The target is adenylate kinase from Candidatus Woesearchaeota.

Target sequence: MKIIFIGMPGSGKGTQSELVAKRYGIPHISTGDIFRENISAGTPLGKKADKLIKSGKLVPDSITNRIVAKRISDPDCMKGFILDGYPRNRNQAEFLEKHSKIDVVVLINLDDETARKRIRGRYNCPNCGRNYNIFTGPIPKKDSLCDSCGSALVQRKDDEESSFWHRMEIYHRITEPLVRYYREKGTLIEVNGNQPVPDVQKELIKKLGTTIFSK

Starting minibinder sequence: DLEDLFEALLELMEKAPPKKRKKLRSIYYTYYNIFLDLSLDGDDDDGLTLYNAYFKEFKEILKELQ

Computed backbone of the complex, before any changes:
């Protein structure tokens, strides 16, 4: 069972992909995690990525494609896997299809305004790394202070109002061709992200069961 | 430049007592993950604006730690 998750920031994509991974006993693979693992291990691709990151440069598709392809060839991916944050463009999607046939692509739909509210509630502790959300939880016990260390919580710069709308424009520009690609292949399912987490999961599991078993 | 900021933080961790190393390591990975995400997002114009904002923030935090 090979699954791709697509969704904007705040859509609940990460939460739902982790729940599905647990349900089916398959690894949840985020692009960020793959890069962090390779950089930490000092692999040739991790070293190239580290240099680009520290130079403020973009990571080219050739590096991203190779790191993902290597990761999904690991033994723990024999029963399948979930990809989160890859592919991010058509070139990556076409590369992935040649390497591994994807069974289903999940799009978690959320309107831009609801996503904005969820993202604007995000805060993190720069000292200990704990994450909070004033709308969705966990909520800090004292306003603007970390529960663990008492340090001032910070909002990410890309969570600010103007940065959010620009990121949403980029997301839609990148994602629309990708969604069209997978819809034309007949592997796309859509789930309403504007629901409580358990209800999103119920809809998702129902649609996954229908799609996977009918193949 | 960004590599210099990360190297300065590594030097601070090497000199720091064990209690402070965990805090400094958390700061390192917080900013590393931010810049990793910016490198993966694929848009030069918006990435540059956010990059400059986070670069300035990271630099200010390092000054406070030194």

All structures here are models, and every effect on binding is predicted by evaluating those models rather than measured.

Round 1 makes the binder mutations S26F, Y28Q and Y54T, which the calculation strongly disfavors. The variant has no reliable docked position. In the parent, which is the starting design, Ser26 and Tyr28 only graze the target. Tyr54, on helix 3, lies against target Lys157 and hydrogen bonds to its backbone and to Asp158. Threonine is probably too short to do the same, though the three mutations cannot be separated.

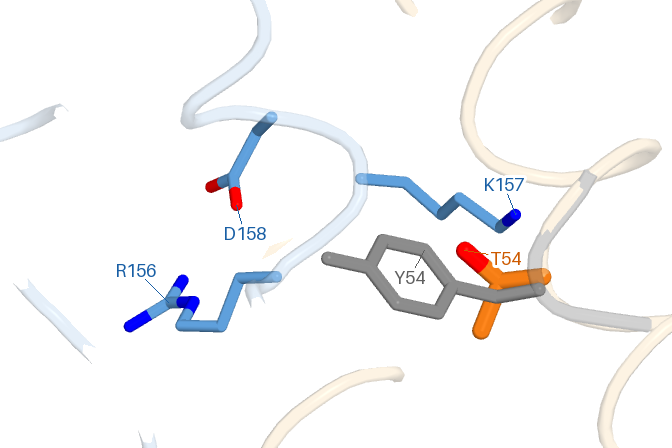
Y54T laid onto the parent's pose near target Arg156, Lys157 and Asp158, with the old side chain gray, the new one orange and target residues blue. In every panel, a dashed line is a polar contact in that particular model; some don't hold up in repeat predictions, and the text doesn't count them.

Round 2 combines S26R, I34Y and E57Q, and the calculation favors it. On helix 2, Arg26 reaches a target loop that serine only brushed, hydrogen bonding to the Asn127 backbone and resting on Cys128 and Gly129. Tyr34 lies against target Arg156, where isoleucine had no lasting contact. On helix 3, Gln57 and the unchanged Ala53 settle onto target Lys157. The gain may come from this broader coverage of the target's surface. This variant becomes the parent.

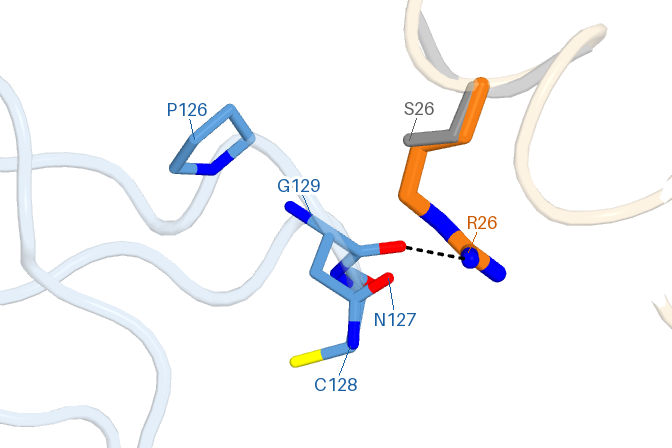
S26R beside target Pro126, Asn127, Cys128 and Gly129.

Round 3 tries S39A, D41E and Y51R, and the calculation is about indifferent to them. Ala39 gives up serine's contact with target Ile53 and its hydrogen bond to the Lys57 backbone, but keeps the backbone-to-backbone bond with Val59. Glu41 preserves the salt bridge to target Arg88, and Arg51 covers target Gly56 as tyrosine did. Most contacts survive, which may explain the even result. The parent stays.

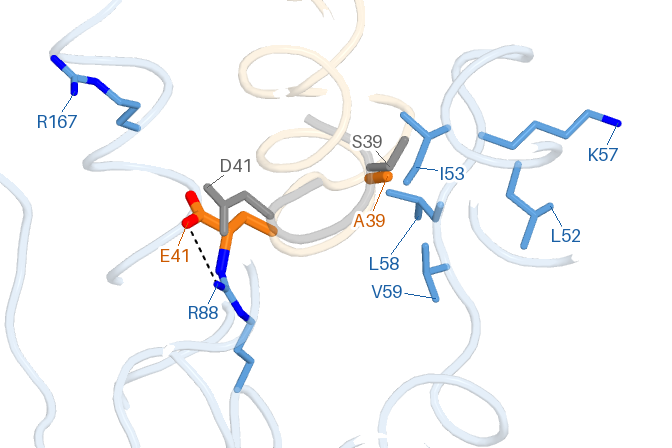
S39A and D41E with target Ile53, Lys57, Val59 and Arg88.

In round 4, Y28M, Y32L and N33M are heavily disfavored. The model cannot place this binder with confidence. The parent's Tyr32 spreads over target Ile39, Ile53 and Lys54 while hydrogen bonding to Asp50, and its Asn33 hydrogen bonds to target Arg36. Leucine and methionine keep a greasy surface but lack those polar groups, a plausible cost on this mixed part of the target. Replacing Tyr28 may contribute too.

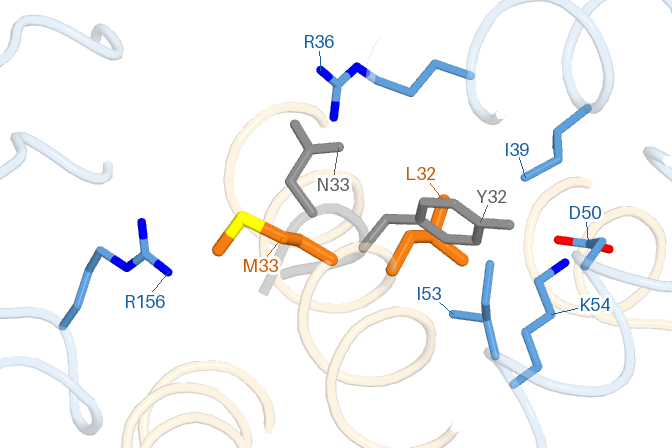
N33M and Y32L laid onto the parent's pose near target Arg36, Ile39, Asp50, Ile53 and Lys54.

Round 5 brings Y28I, Y34A and A53V, also strongly disfavored by the calculation. No dependable pose emerges. Alanine removes the ring that rested on target Arg156, and valine adds bulk where Ala53 met target Lys157. Both isoleucine and valine branch close to the backbone, which suits a helix poorly, so the binder's own shape could be involved.

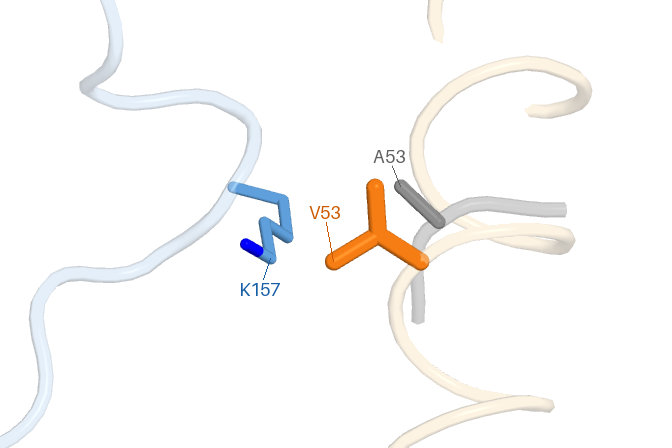
A53V laid onto the parent's pose beside target Lys157.

The calculation disfavors round 6, made up of S39A, A53L and Y54G. Ala39 still meets target Ile53 and Val59, but Gly54 retains none of tyrosine's packing and hydrogen bonds along target Arg156 to Asp158. Leu53 leaves target Lys157 and only skims His166. The binder shifts, and its Lys23 and Arg26 lose the target's Asn127 loop. As in round 1, Tyr54 looks like a useful anchor for helix 3.

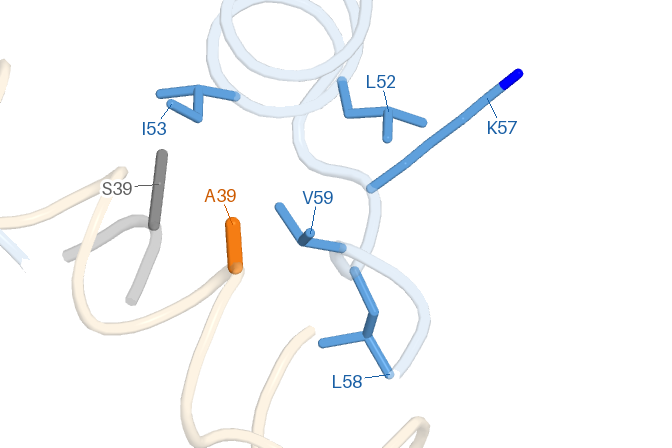
S39A with target Leu52, Ile53, Lys57, Leu58 and Val59.

Round 7 introduces L36Y, L40V and A53I, and the set is disfavored. Tyr36 keeps leucine's contacts with target Phe35 and Ile53, adding Gly32 and a hydrogen bond to Thr31. The shorter Val40, however, loses target Phe35 and Val59 and only leans on Arg88, while Ile53 on the binder slips off target Lys157. The pose moves and again releases the Asn127 loop. Several new contacts apparently fail to make up for these losses.

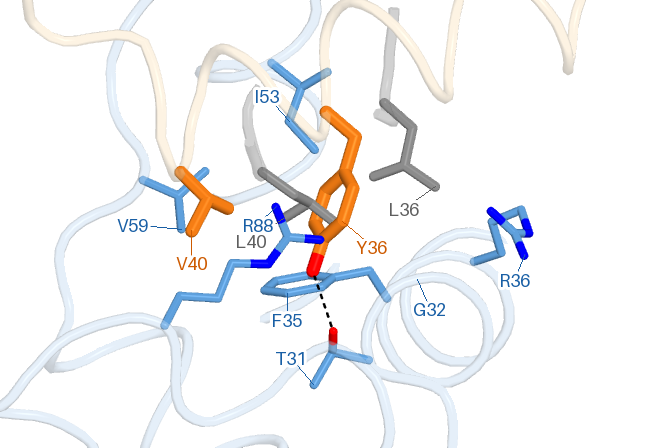
L36Y and L40V with target Thr31, Gly32, Phe35, Ile53, Val59 and Arg88.

With L36F, D45E and Y51A, round 8 is sharply disfavored by the calculation. The binder's placement becomes uncertain. Phenylalanine puts a rigid ring where Leu36 fitted against target Phe35 and Ile53, and alanine removes the side chain covering target Gly56. Asp45 had no persistent contact. Simple crowding is a doubtful explanation, since the larger tyrosine found room at position 36 in round 7.

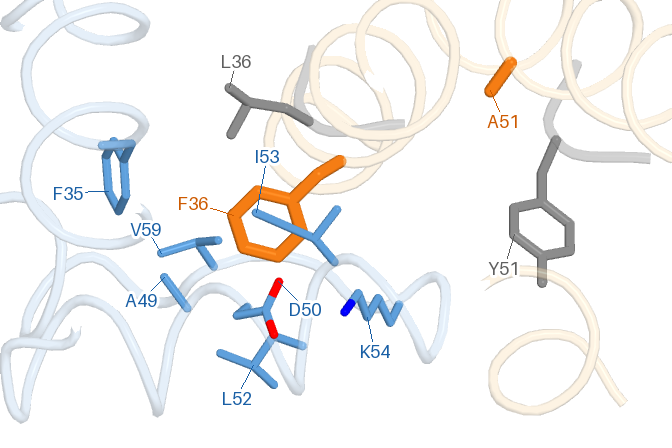
L36F and Y51A laid onto the parent's pose near target Phe35, Ile53 and Val59.

Round 9 makes Y34E, D37E and S39A, a combination the calculation favors. Asp37 formed a salt bridge with target Arg156, whereas the longer Glu37 pairs with Arg88, joining the binder's Asp41. Glu34 only grazes target Arg156, and Ala39 keeps its backbone bond to target Val59. Elsewhere, binder Tyr28 gains a hydrogen bond to target Lys54, and Asp41 settles against target Ile170 and Ile174. Hold on the Asn127 loop is lost, so that contact seems dispensable. Better engagement around Arg88 is a plausible source of the gain. All three mutations pass into the new parent.

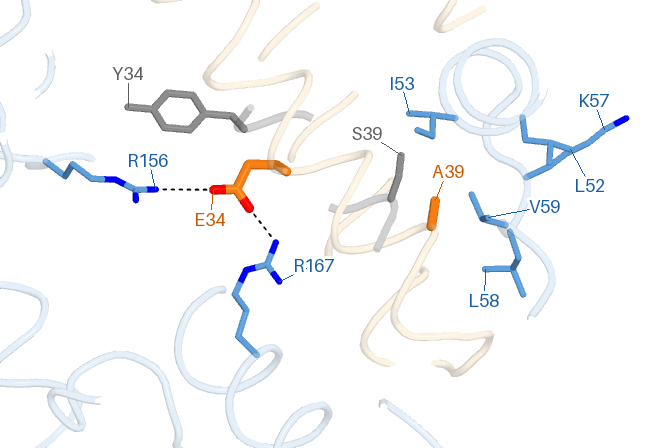
S39A and Y34E with target Ile53, Lys57, Val59 and Arg156.

Round 10, with K22H, E37K and A39L, is strongly disfavored. The modelled pose is unreliable. Lys37 puts a positive charge where glutamate paired with target Arg88, which should turn attraction into repulsion. Leu39 adds bulk where the binder's backbone comes close enough to bond with target Val59. Lys22 had no regular contact, making the other two mutations the likelier causes.

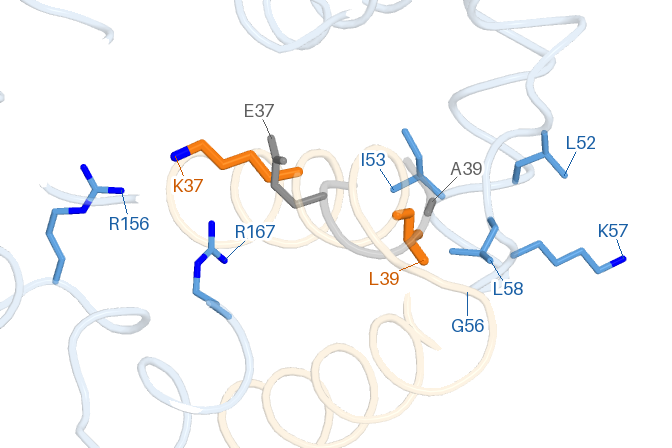
A39L and E37K with target Ile53, Gly56, Lys57, Arg156 and Arg167.

The calculation comes down hard against L2M, K22R and L36Q in round 11. It finds no convincing placement. The first two are conservative, one on helix 1 beside target Lys54 and the other without a stable contact. Gln36 sets a polar amide against target Gly32, Phe35 and Ile53, a largely nonpolar patch that probably suits leucine better.

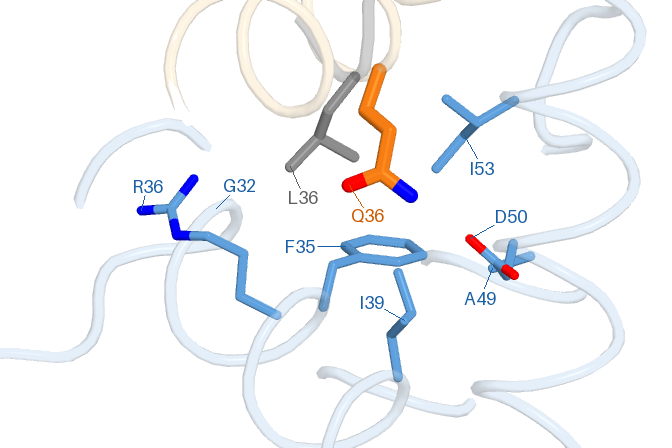
L36Q laid onto the parent's pose near target Gly32, Phe35 and Ile53.

Round 12 makes D41E, T49E and L50D, and the calculation disfavors them by a wide margin. Glu41 loses the salt bridge with target Arg88 and only brushes Ile170 and Ile174. On helix 3, Thr49 and Leu50 lay against the target helix bearing Ser163, His166 and Arg167, but their acidic replacements hardly reach it. Binder Asp43 takes over target Arg173 from Asp44. Since Glu41 was tolerated in round 3, albeit in another parent, the lost helix packing may matter more.

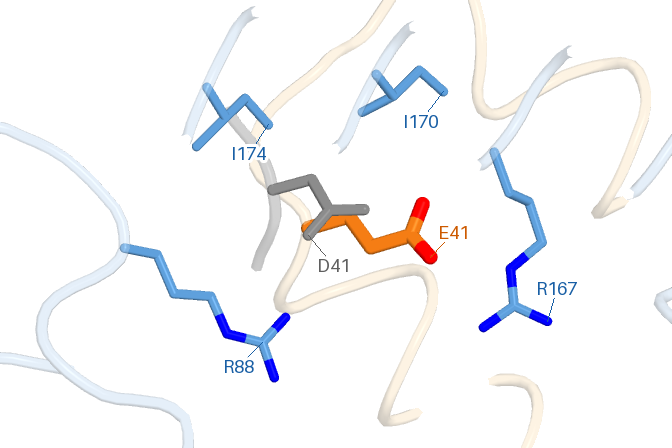
D41E with target Arg88, Arg167, Ile170 and Ile174.

E34A, E37A and L40I make up round 13, which is greatly disfavored. Neither alanine keeps a lasting contact, so the Glu37 salt bridge to target Arg88 disappears. Ile40 still packs against target Phe35 and Val59 and adds Thr31. Binder Tyr28, Asn33 and Asp41 each lose a contact. With the hydrophobic packing largely intact, removing negative charge from an arginine-rich surface is the more likely problem.

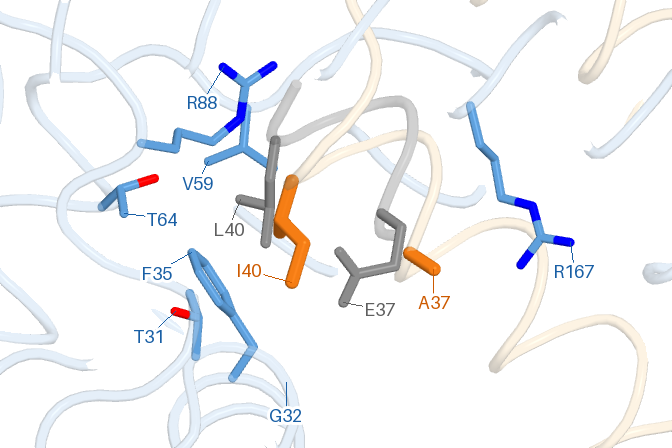
L40I and E37A with target Thr31, Phe35, Val59 and Arg88.

Round 14 tries F6V, Y28I and E34D, which the calculation strongly disfavors. No pose can be trusted. In the parent, Phe6 packs against target Lys54 and Tyr28 hydrogen bonds to it, so two partners of that lysine change at once. Asp34 keeps the charge at a marginal contact with target Arg156. Every variant lacking Tyr28 has lost its pose, even when that residue scarcely met the target. It may also support the binder's fold, although it is never mutated alone.

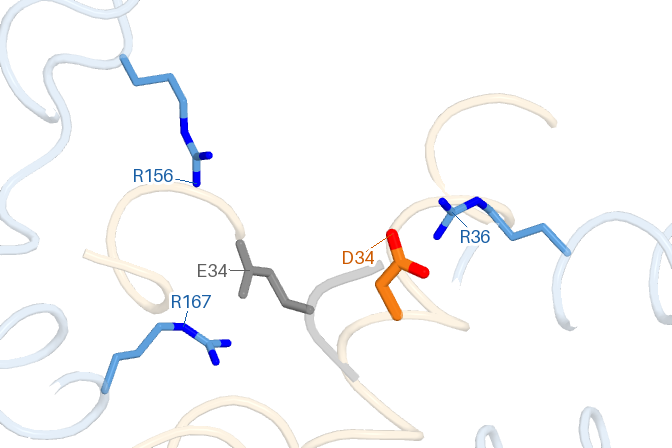
E34D laid onto the parent's pose near target Arg36, Arg156 and Arg167.

In round 15, E3W, D44E and Y51S are disfavored by the calculation. Trp3 keeps glutamate's contacts with target Lys54 and adds Lys51. In the loop after helix 2, Glu44 moves to target Leu58, abandoning aspartate's salt bridge with Arg173. Ser51 only just reaches target Gly56, and binder Asp46 loses its hydrogen bond to target His166. These losses seem to outweigh the added tryptophan surface.

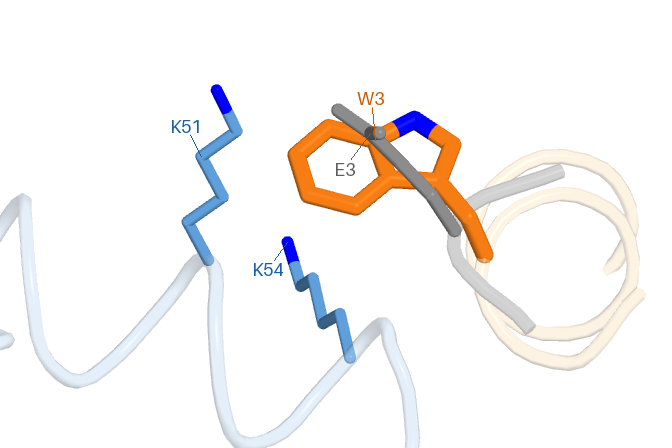
E3W beside target Lys51 and Lys54.

Round 16 combines D4E, E37D and L40I, and the calculation disfavors it. Position 4 has no steady contact with either acid. Asp37 keeps the charge but loses the salt bridge to target Arg88, presumably because it is one carbon shorter. Ile40 packs against target Thr31, Phe35 and Val59, while binder Phe6 and Tyr28 let go of target Lys54. Reach appears to matter at position 37, though L40I accompanies the change both here and in round 13 and may share the cost.

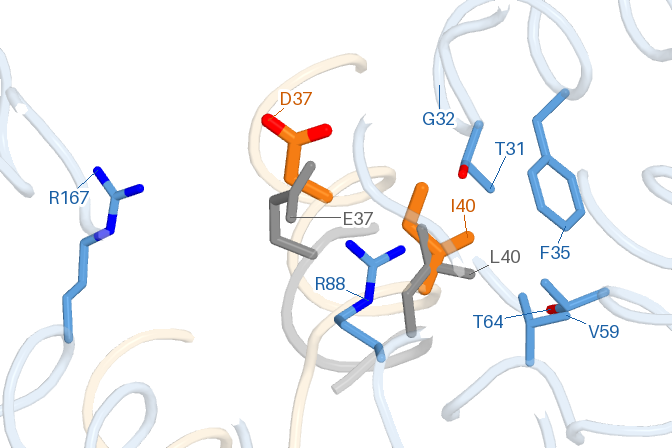
L40I and E37D with target Thr31, Phe35, Val59 and Arg88.

The best design overall is the round 9 variant, carrying S26R, I34E, D37E, S39A and E57Q relative to the start. The calculation strongly favors it over the starting design, and its interface is predicted with confidence.

Final sequence: DLEDLFEALLELMEKAPPKKRKKLRRIYYTYYNEFLELALDGDDDDGLTLYNAYFKQFKEILKELQ

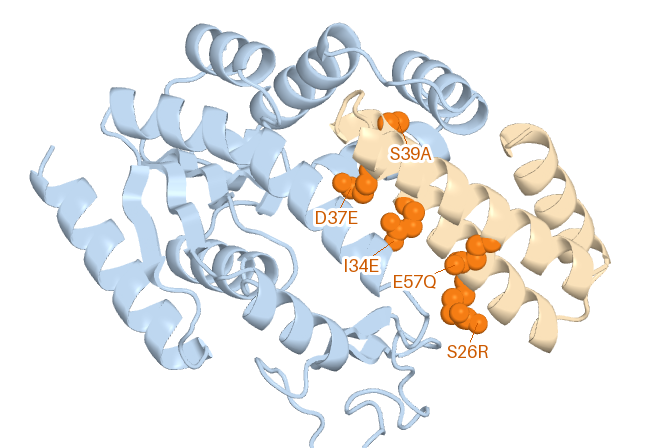
The final complex, with the target pale blue, the binder pale orange and side chains that differ from the start as orange spheres.

The predictions favor a binder whose helix 2 sets leucines at positions 36 and 40 against the nonpolar patch of target Phe35, Ile53 and Val59. A small residue at 39 accompanies the backbone bond to Val59. Alongside, Tyr32 and Asn33 supply hydrogen bonds to target Asp50 and Arg36, while Leu2, Glu3, Phe6 and Tyr28 gather around target Lys54.

The target's arginines call for well-placed acids: binder Glu37 and Asp41 for Arg88, and Asp44 for Arg173. On helix 3, the predictions favor keeping Asp46, Thr49 and Leu50 around target His166, a long side chain at 51 over target Gly56, and tyrosine at 54.

The changes to avoid are removing, shortening or reversing the acid at 37, putting polar or charged groups in place of Leu36 or Leu50, enlarging positions 39 or 53, and replacing Tyr28, Tyr32 or Tyr54. Each of these preferences is inferred from mutations made in groups.